# A minibinder against nuclear transport factor 2

The binder covers a surface of nuclear transport factor 2, from Acytosteliaceae, where hydrophobic side chains on the target's strands meet a rim of loops and the end of a helix. The binder is a 68-residue miniprotein that reaches this surface with three helices and a connecting loop.

Target sequence: MSADQISRQFLEHYYNTFDADRKALAPLYTPQSVLTWEGKAIQGKDNIINHVSSLPFQNVKRRLNTLDYQPTSNGLMIMATGDLSIDGGNPMKFTHIFHLVNNAGAFNLMNEFLRLNLE

Starting binder: PSREEVRKMRAFFKKALAIVRRKKGPGAPITYPDVMREYKRMKKAGEAPVDLSDNEVDDLMYQFLISQ

The predicted pose of the binder on its target:
């Protein structure tokens, strides 16, 4: 698969899983993974899953506006921008960055940033 | 609203969210109406640090909830 195909399939999987059952994201992460959520760094699969499961909102809607990706020496860096709304609210601009690392033919999500574009 | 007003209001929302988490117990799903209802109760009790319009409060509350 091309980098384009990998990036699009990953985002579809990630967001469908997040919206259906956030705990099901667990297989993507490792004990070394880091999620930075709005400036708060959260290290490790268990901590990351606890964080996203405890967020104080349930329904999420997204529109992806741009998608960029770069192959790395051991994986793929993905940057998505778009609009995000929660619990029926107004959409807000966001940026979401992923670093996938190929480990024995499977991708792990090693680094991740989620940021609202408020400025 | 000013940066100071935003900071004060976010701190107030954080207090409201903490109360909602305590009332609902661990693992309970929390929504925008849950936190907004608690905010309104606390505001009626005279605890709000800043007097913002309803639209300003709505915008700041959504931003706050996403950022948690």
């Amino acid at each position: 698969m091309s980098a384009d195909q990998i990036s699009r399939q990953f985002l579809e999987h990630y967001y469908n899983t997040f919206d259906a059952d956030r705990k099901a994201l667990a297989p993507l992460y490792t004990p070394q993974s880091v999620l930075t959520w709005e400036g708060k760094a959260i290290q490790g699969k268990d901590n990351i899953i606890n964080h996203v499961s405890s967020l104080p909102f349930q329904n999420v809607k997204r529109r992806l506006n741009t998608l960029d990706y770069q192959p790395t020496s051991n994986g793929l860096m993905i940057m998505a921008t778009g609009d995000l709304s929660i619990d029926g609210g107004n959409p807000m601009k966001f940026t979401h960055i992923f670093h996938l690392v190929n480990n024995a033919g499977a991708f792990n999500l090693m680094n991740e940033f989620l940021r609202l574009n408020l400025e | 609203p000013s940066r100071e007003e935003v900071r004060k209001m976010r701190a107030f929302f954080k207090k409201a969210l903490a109360i909602v988490r305590r009332k609902k117990g661990p693992g309970a799903p929390i929504t925008y109406p849950d936190v907004m209802r608690e905010y309104k109760r606390m505001k009626k009790a005279g605890e709000a640090p800043v007097d913002l319009s309803d639209n300003e409060v709505d915008d700041l509350m959504y931003q706050f909830l996403i950022s948690q």

The structures here are computed rather than measured, as is every judgment that a mutation strengthens, weakens or preserves binding. Each trial alters the baseline, meaning the best design so far, and is compared with it. All mutations are in the binder.

## Around target Pro56

What does p.Leu17Ile do in the binder's first helix, where Leu17 rests against target Pro56?

Predicted affinity falls sharply. Ile17 still meets Pro56, and binder Asp59 gains a hydrogen bond to target Asn90, so the contacts do not explain the drop. Isoleucine branches close to the backbone and may fit this helix less well.

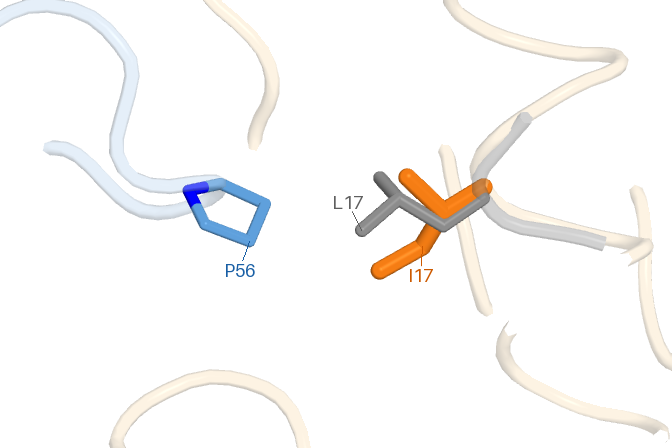
The p.Leu17Ile mutation beside target Pro56, with the old side chain gray, the new one orange and target residues blue, as in all close-ups. Here and below, any dashes link polar atoms that lie close in one sampled model; the text goes by what most predictions agree on, which may be fewer bonds.

Binder loop residue Ile30 touches target Pro56, and its backbone hydrogen-bonds to target Phe57 and Gln58. How does p.Ile30Met fare?

It is a much poorer predicted binder. Met30 keeps all of those contacts, and the bond from binder Asp59 to target Asn90 appears again. The cause is not evident, though a flexible methionine might brace the loop less firmly.

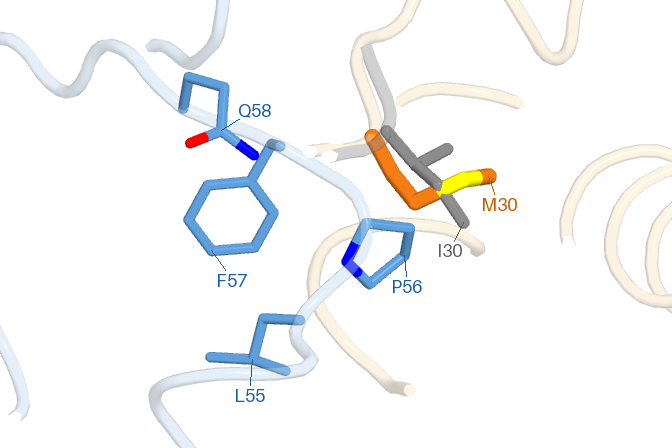
The p.Ile30Met mutation with target Leu55, Pro56, Phe57 and Gln58.

## The hydrophobic pocket and the first helix

In the binder's third helix, Ile66 sits among target Leu84, Ile86, Met92 and Leu116, and its backbone hydrogen-bonds to target Trp37. What follows from p.Ile66Glu?

The change is computed to be strongly unfavorable, and the binder can no longer be placed reliably. Burying a carboxylate among nonpolar side chains is probably too costly.

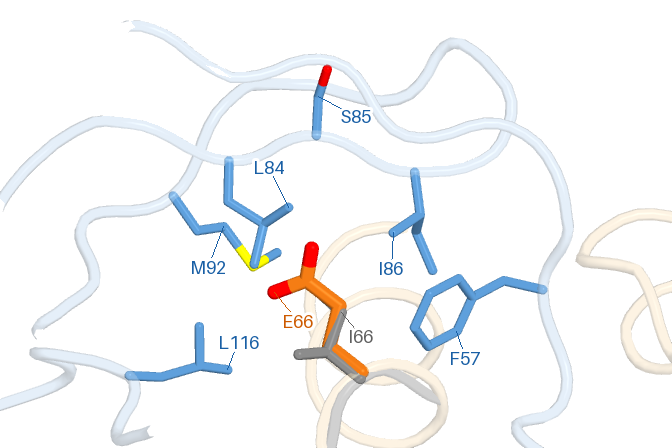
The p.Ile66Glu variant laid onto the earlier pose, with target Phe57, Leu84, Ile86, Met92 and Leu116.

What about p.Arg10Lys, at a first-helix position that has no lasting contact with the target?

Predicted affinity is essentially unchanged, and the mutation is not kept. Lys10 also stays clear of the target, while binder Ser67 picks up a hydrogen bond to target Glu38. Keeping the same charge away from the interface plausibly disturbs little.

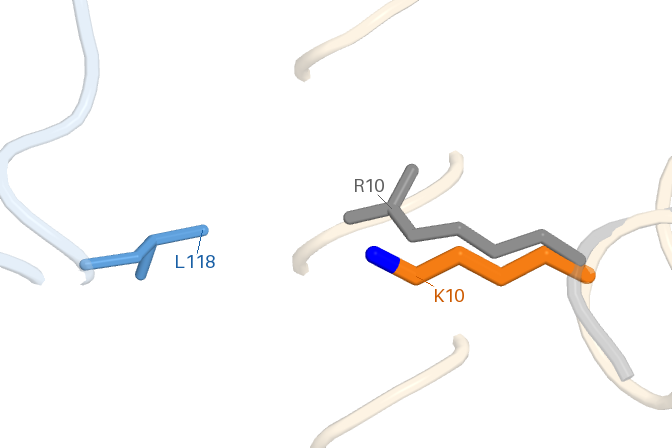
The p.Arg10Lys mutation with target Leu118.

How does the pocket of target Leu84, Ile86, Met92 and Leu116 respond to p.Ile66Met?

The modelled interaction gets stronger, and this design becomes the baseline. Met66 keeps the backbone bond to Trp37 and the contacts with Leu84, Ile86 and Leu116. It gives up Met92 but reaches the side of target Trp37, along with Phe57 and Leu114, while binder Leu65 loses touch with Ile86. A longer nonpolar side chain seems to fill the pocket more fully.

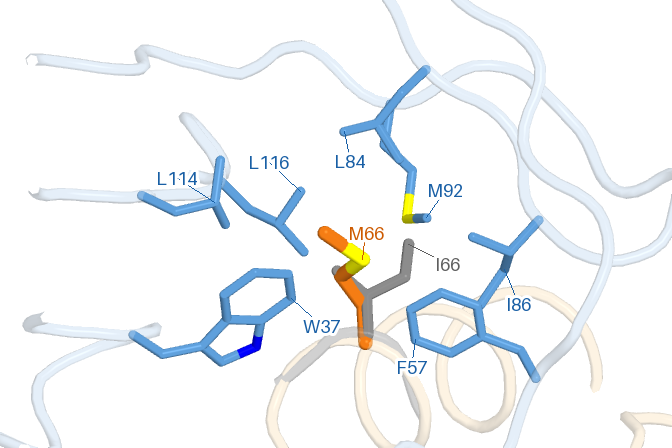
The p.Ile66Met mutation with target Trp37, Phe57, Leu84, Ile86, Met92, Leu114 and Leu116.

## The rim, from target Pro56 to Leu118

Binder Leu17 and Leu65 both touch target Pro56, and binder Pro29 lies against target Gln58. What comes of p.Leu17Phe/p.Pro29Phe/p.Leu65Met?

The combination is expected to hurt badly, and it yields no trustworthy arrangement of the complex. Larger side chains may crowd this loop of the target, and losing proline may loosen the binder's own loop, but the effects cannot be separated.

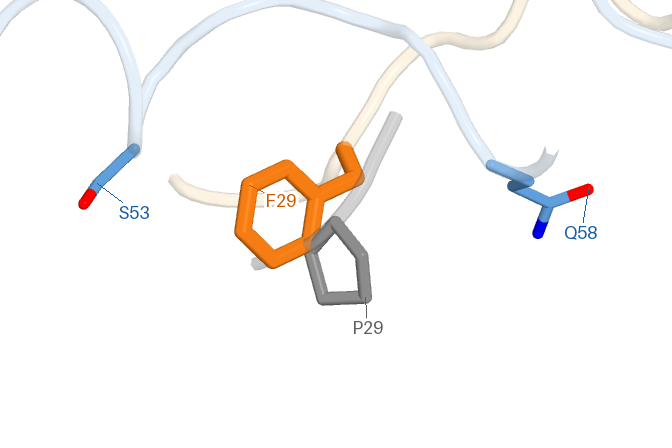
The p.Pro29Phe mutation with target Ser53 and Gln58.

What happens with p.Arg21Gln/p.Gln63Ser/p.Leu65Ala? In the baseline, Arg21 hydrogen-bonds to the backbone of target Ser54, Gln63 touches target Leu118, and Leu65 touches target Pro56.

Predicted affinity falls. Gln21 makes no lasting contact, and Ser63 and Ala65 only graze the target. Binder Tyr32 gains a backbone bond to Pro56 and binder Pro33 meets target Asp87, but binder Pro29 leaves target Gln58 and binder Met66 leaves target Leu114. The shorter side chains likely leave gaps, though none can be blamed individually.

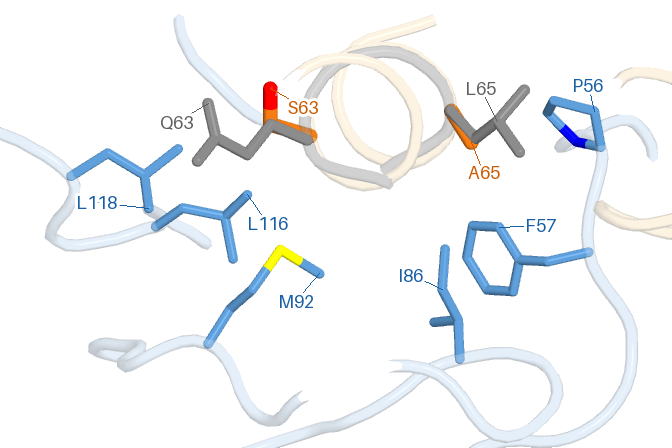
The p.Leu65Ala and p.Gln63Ser mutations with target Pro56, Phe57, Ile86, Met92, Leu116 and Leu118.

And p.Gln63Arg by itself, where the third helix meets target Leu118?

This variant is a far poorer predicted binder. Arg63 reaches target Leu116 as well as Leu118, while binder Met66 loses target Leu114. A long, charged side chain may be ill suited to these leucines and may shift its neighbor in the pocket.

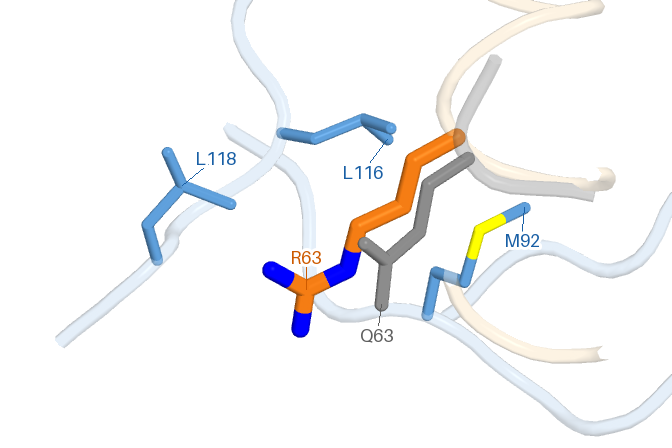
The p.Gln63Arg mutation with target Met92, Leu116 and Leu118.

Binder Asp59, also in the third helix, only brushes target Asn90. What does p.Asp59Leu bring?

The modelled interaction gets much weaker. Leu59 contacts target Met92 and Leu118, and binder Thr31, Asp58 and Tyr62 find new partners in target Asp87, Asn90 and Ser85, respectively. However, binder Arg21 loses target Ser54, Tyr62 loses Gly89, and Met66 loses Leu84. The added hydrophobic contact appears to come at the price of reseating the binder.

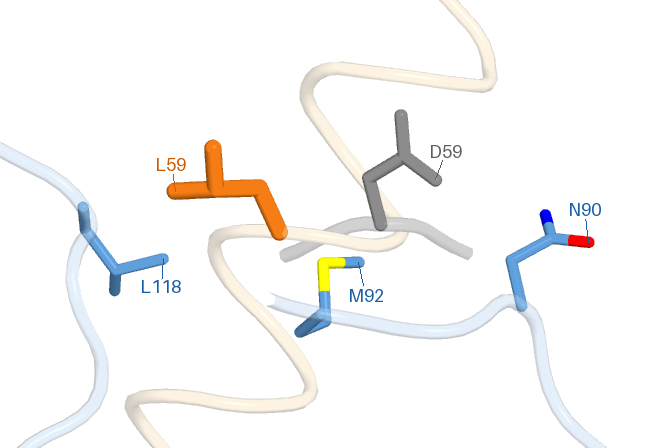
The p.Asp59Leu mutation with target Asn90, Met92 and Leu118.

## The binder's loop and C-terminal end

What is the effect of p.Leu65Tyr, where the binder's leucine lies against target Pro56?

It is computed to be highly unfavorable, and the binder's position becomes uncertain. The space may be too tight for an aromatic ring. Methionine and alanine also appeared in poorer designs, although only alongside other mutations.

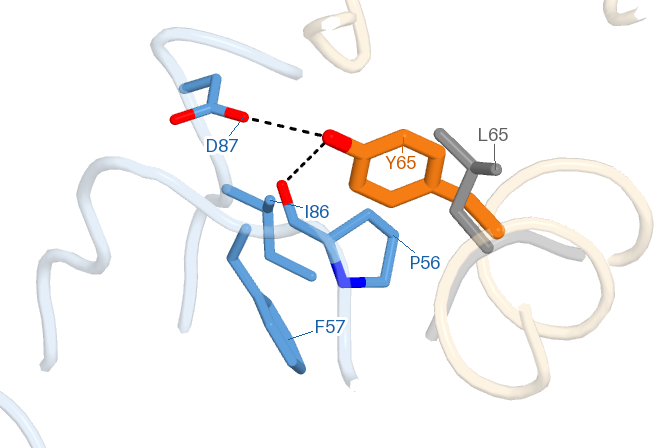
The p.Leu65Tyr mutation with target Pro56, Phe57, Ile86 and Asp87.

How does p.Ile30Tyr play out, at the loop residue that touches target Pro56 and bonds through its backbone to target Phe57 and Gln58?

Predicted affinity drops steeply, with no dependable model of the bound state. Since methionine also fares badly, the position probably needs isoleucine's compact, branched shape.

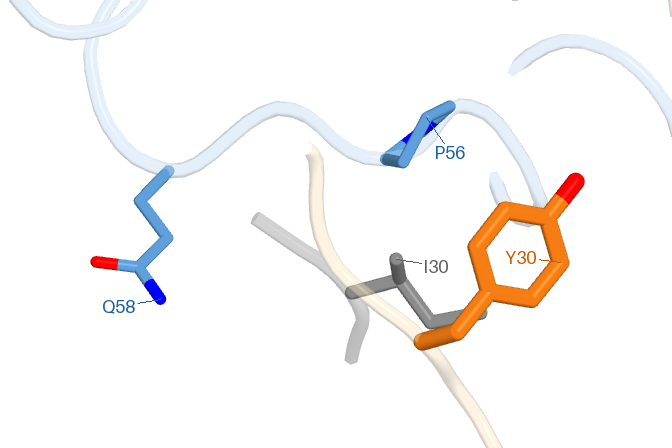
The p.Ile30Tyr mutation with target Pro56 and Gln58.

Binder Ser67 ends the third helix against target Glu38. What does p.Ser67Lys do there?

The mutation is expected to hurt considerably. Lys67 touches Glu38 but forms no salt bridge with it. Binder Thr31, Asp58 and Asp59 gain contacts with target Asp87, Asn90 and Leu118, while binder Arg21, Tyr62 and Met66 lose Ser54, Gly89 and Leu84. The pattern resembles that of p.Asp59Leu and suggests a similar shift of the binder.

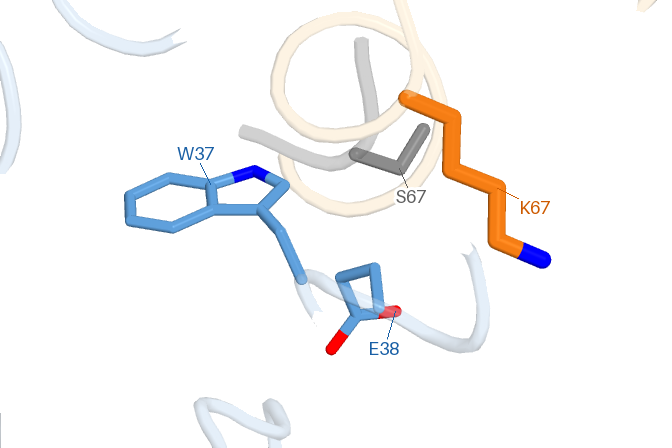
The p.Ser67Lys mutation with target Trp37 and Glu38.

What if p.Pro29Leu replaces the loop proline that lies against target Gln58?

The result is a much poorer predicted binder. Leu29 still touches Gln58, but neighboring binder Ile30 loses its backbone hydrogen bond to that residue. Proline's rigid ring likely holds the loop in shape, which would also fit the earlier trial containing Phe29.

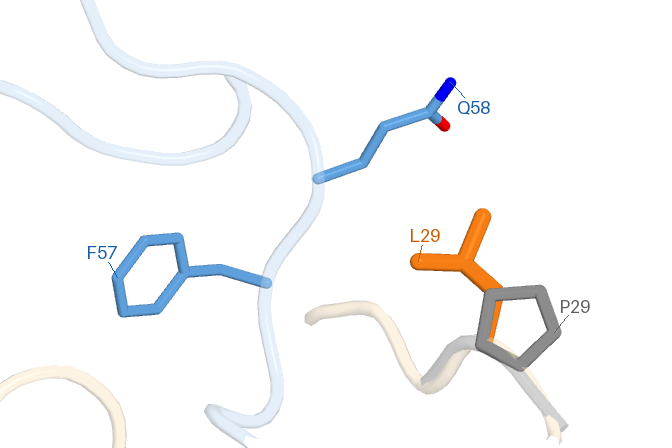
The p.Pro29Leu mutation with target Phe57 and Gln58.

## The first helix and binder position 62

Binder Leu17 touches target Pro56, Arg21 bonds to the backbone of target Ser54, and Tyr62 lies across target Ile86, Gly89 and Met92. How does p.Leu17Phe/p.Arg21Glu/p.Tyr62Phe compare?

The modelled interaction gets far weaker, and no binding mode emerges clearly. The mutations add bulk, reverse a charge and remove a hydroxyl all at once, so the cause remains open.

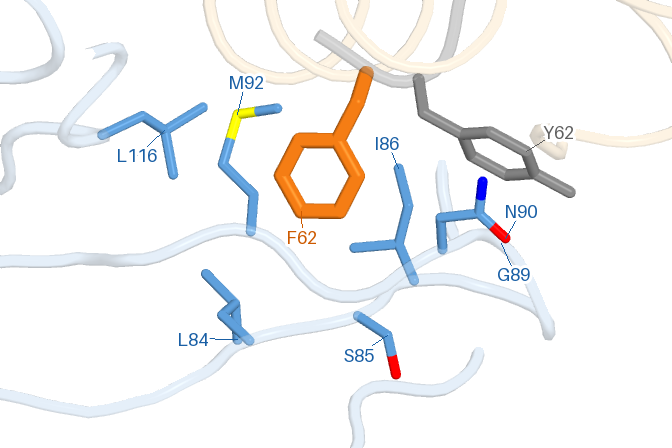
The p.Tyr62Phe mutation with target Leu84, Ser85, Ile86, Gly89, Asn90, Met92 and Leu116.

What does p.Arg21Tyr do alone, in place of the arginine that bonds to target Ser54?

Predicted affinity falls a long way. Tyr21 merely skims target Pro56. Binder Thr31, Tyr32 and Asp58 gain contacts with target Asp87, Ile86 and Asn90, but binder Tyr62 loses Gly89, and Met66 loses Leu84 and Leu114. Arginine's reach or charge may help seat the binder, as glutamine and glutamate also occur only in poorer designs.

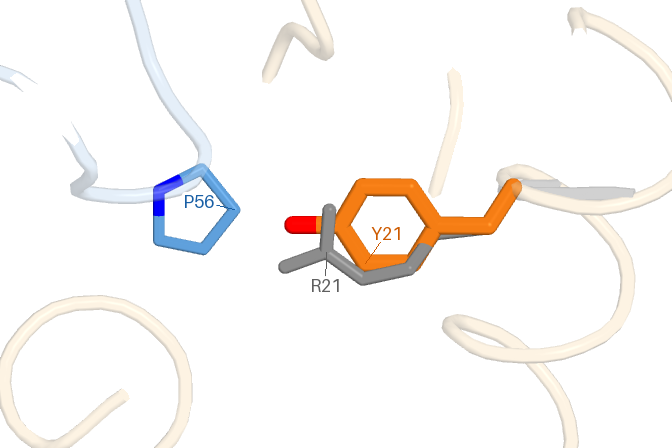
The p.Arg21Tyr mutation beside target Pro56, with the old binder laid onto the new pose.

Binder Arg3 has no regular partner on the target, Leu17 touches Pro56, and Tyr62 covers Ile86, Gly89 and Met92. What is the result of p.Arg3Glu/p.Leu17Arg/p.Tyr62Arg?

It is computed to be very unfavorable, and the docking is unreliable. Placing charge in the nonpolar contact with Pro56 is one plausible cause, but either of the other mutations could contribute.

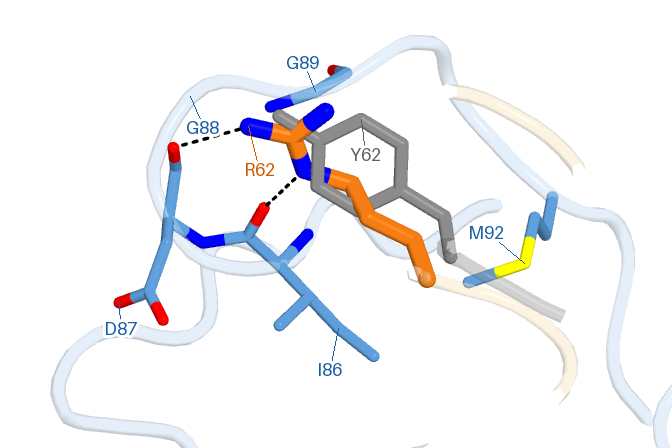
The p.Tyr62Arg mutation with target Ile86, Asp87, Gly88, Gly89 and Met92.

## The pocket and the loop around target Asn90

Binder Met66 sits among target Trp37, Phe57, Leu84, Ile86, Leu114 and Leu116. What changes with p.Met66Trp?

Predicted affinity holds about level, so methionine stays in the baseline. Trp66 retains those contacts and the backbone bond to Trp37, and it also touches and hydrogen-bonds to target Glu38. The pocket seems to have room for a large ring, with no net gain from the extra contact.

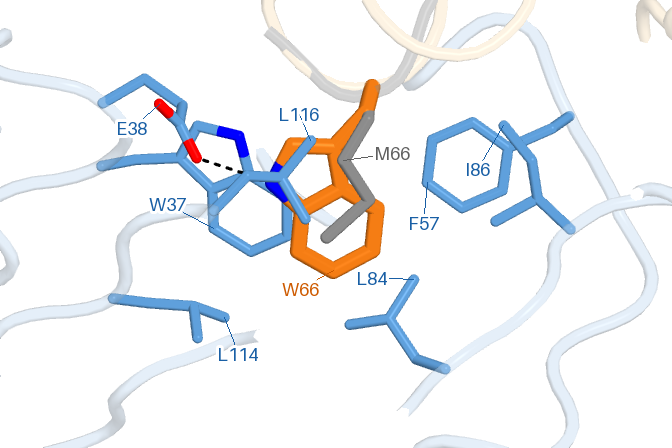
The p.Met66Trp mutation with target Trp37, Glu38, Phe57, Leu84, Ile86, Leu114 and Leu116.

In the binder's second helix, Tyr32 touches target Asp87 and bonds to it through its backbone, while Met42 has no consistent target contact. Binder Tyr62 covers target Ile86, Gly89 and Met92. How does p.Tyr32Leu/p.Met42His/p.Tyr62Glu fare?

It is a better predicted binder, and all three mutations are carried forward. Leu32 keeps both interactions with Asp87, and His42 stays off the target. Glu62 leaves Ile86, touches Gly89, Asn90 and Met92, and hydrogen-bonds to the backbone of Asn90. Binder Asp59 also bonds to Asn90 and binder Leu65 regains Ile86, although binder Arg21 loses target Ser54 and Met66 loses Leu114. Polar anchoring to this loop may explain the gain, but no mutation is tested alone.

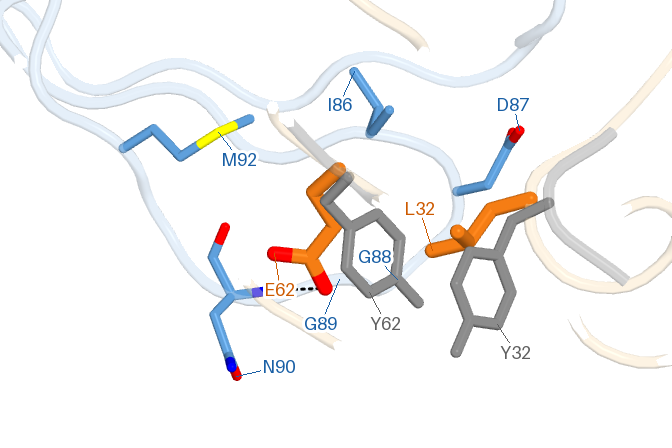
The p.Tyr62Glu and p.Tyr32Leu mutations with target Ile86, Asp87, Gly88, Gly89, Asn90 and Met92.

## The complex and the target's preferences

The best design overall carries p.Tyr32Leu/p.Met42His/p.Tyr62Glu/p.Ile66Met. It is a far better predicted binder than the starting design, and its interface is modelled with confidence.

Final binder: PSREEVRKMRAFFKKALAIVRRKKGPGAPITLPDVMREYKRHKKAGEAPVDLSDNEVDDLMEQFLMSQ

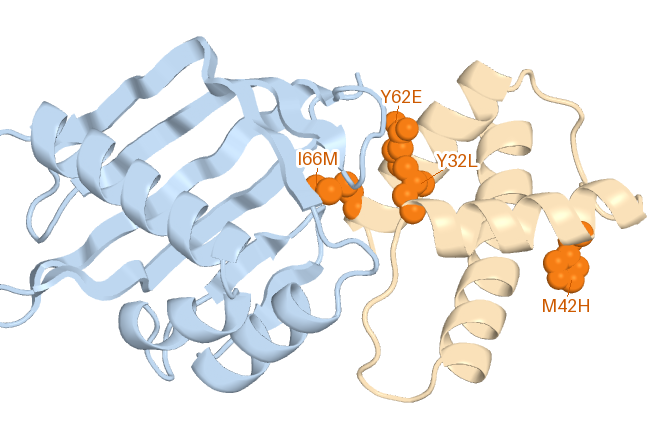
The whole final complex, with the target pale blue, the binder pale orange and the side chains that differ from the start as orange spheres.

The predictions favor a long or large hydrophobic side chain at binder position 66, in the pocket of target Trp37, Phe57, Leu84, Ile86 and Leu116. Methionine and tryptophan do about equally well there, isoleucine less well, and glutamate very poorly.

Around target Pro56 to Gln58, they favor keeping binder Leu17, Pro29, Ile30 and Leu65, a close nonpolar fit supported by backbone hydrogen bonds. Even conservative swaps at positions 17 and 30 are costly. Binder Arg21 is also preferred, although the best design does without its bond to target Ser54.

Along target Asp87 to Asn90, the favored design uses the backbone of binder Leu32 and hydrogen bonds from binder Asp59 and Glu62, with the evidence for positions 32 and 62 resting on a combined change. At the edges it keeps neutral polar residues, binder Gln63 by target Leu118 and binder Ser67 by target Glu38.

The predictions argue against charge in the pocket, aromatic bulk beside target Pro56, leucine at binder position 59, and long basic side chains at binder positions 63 and 67. They also caution against new contacts at the rim that come with a looser fit of binder Met66 in the pocket.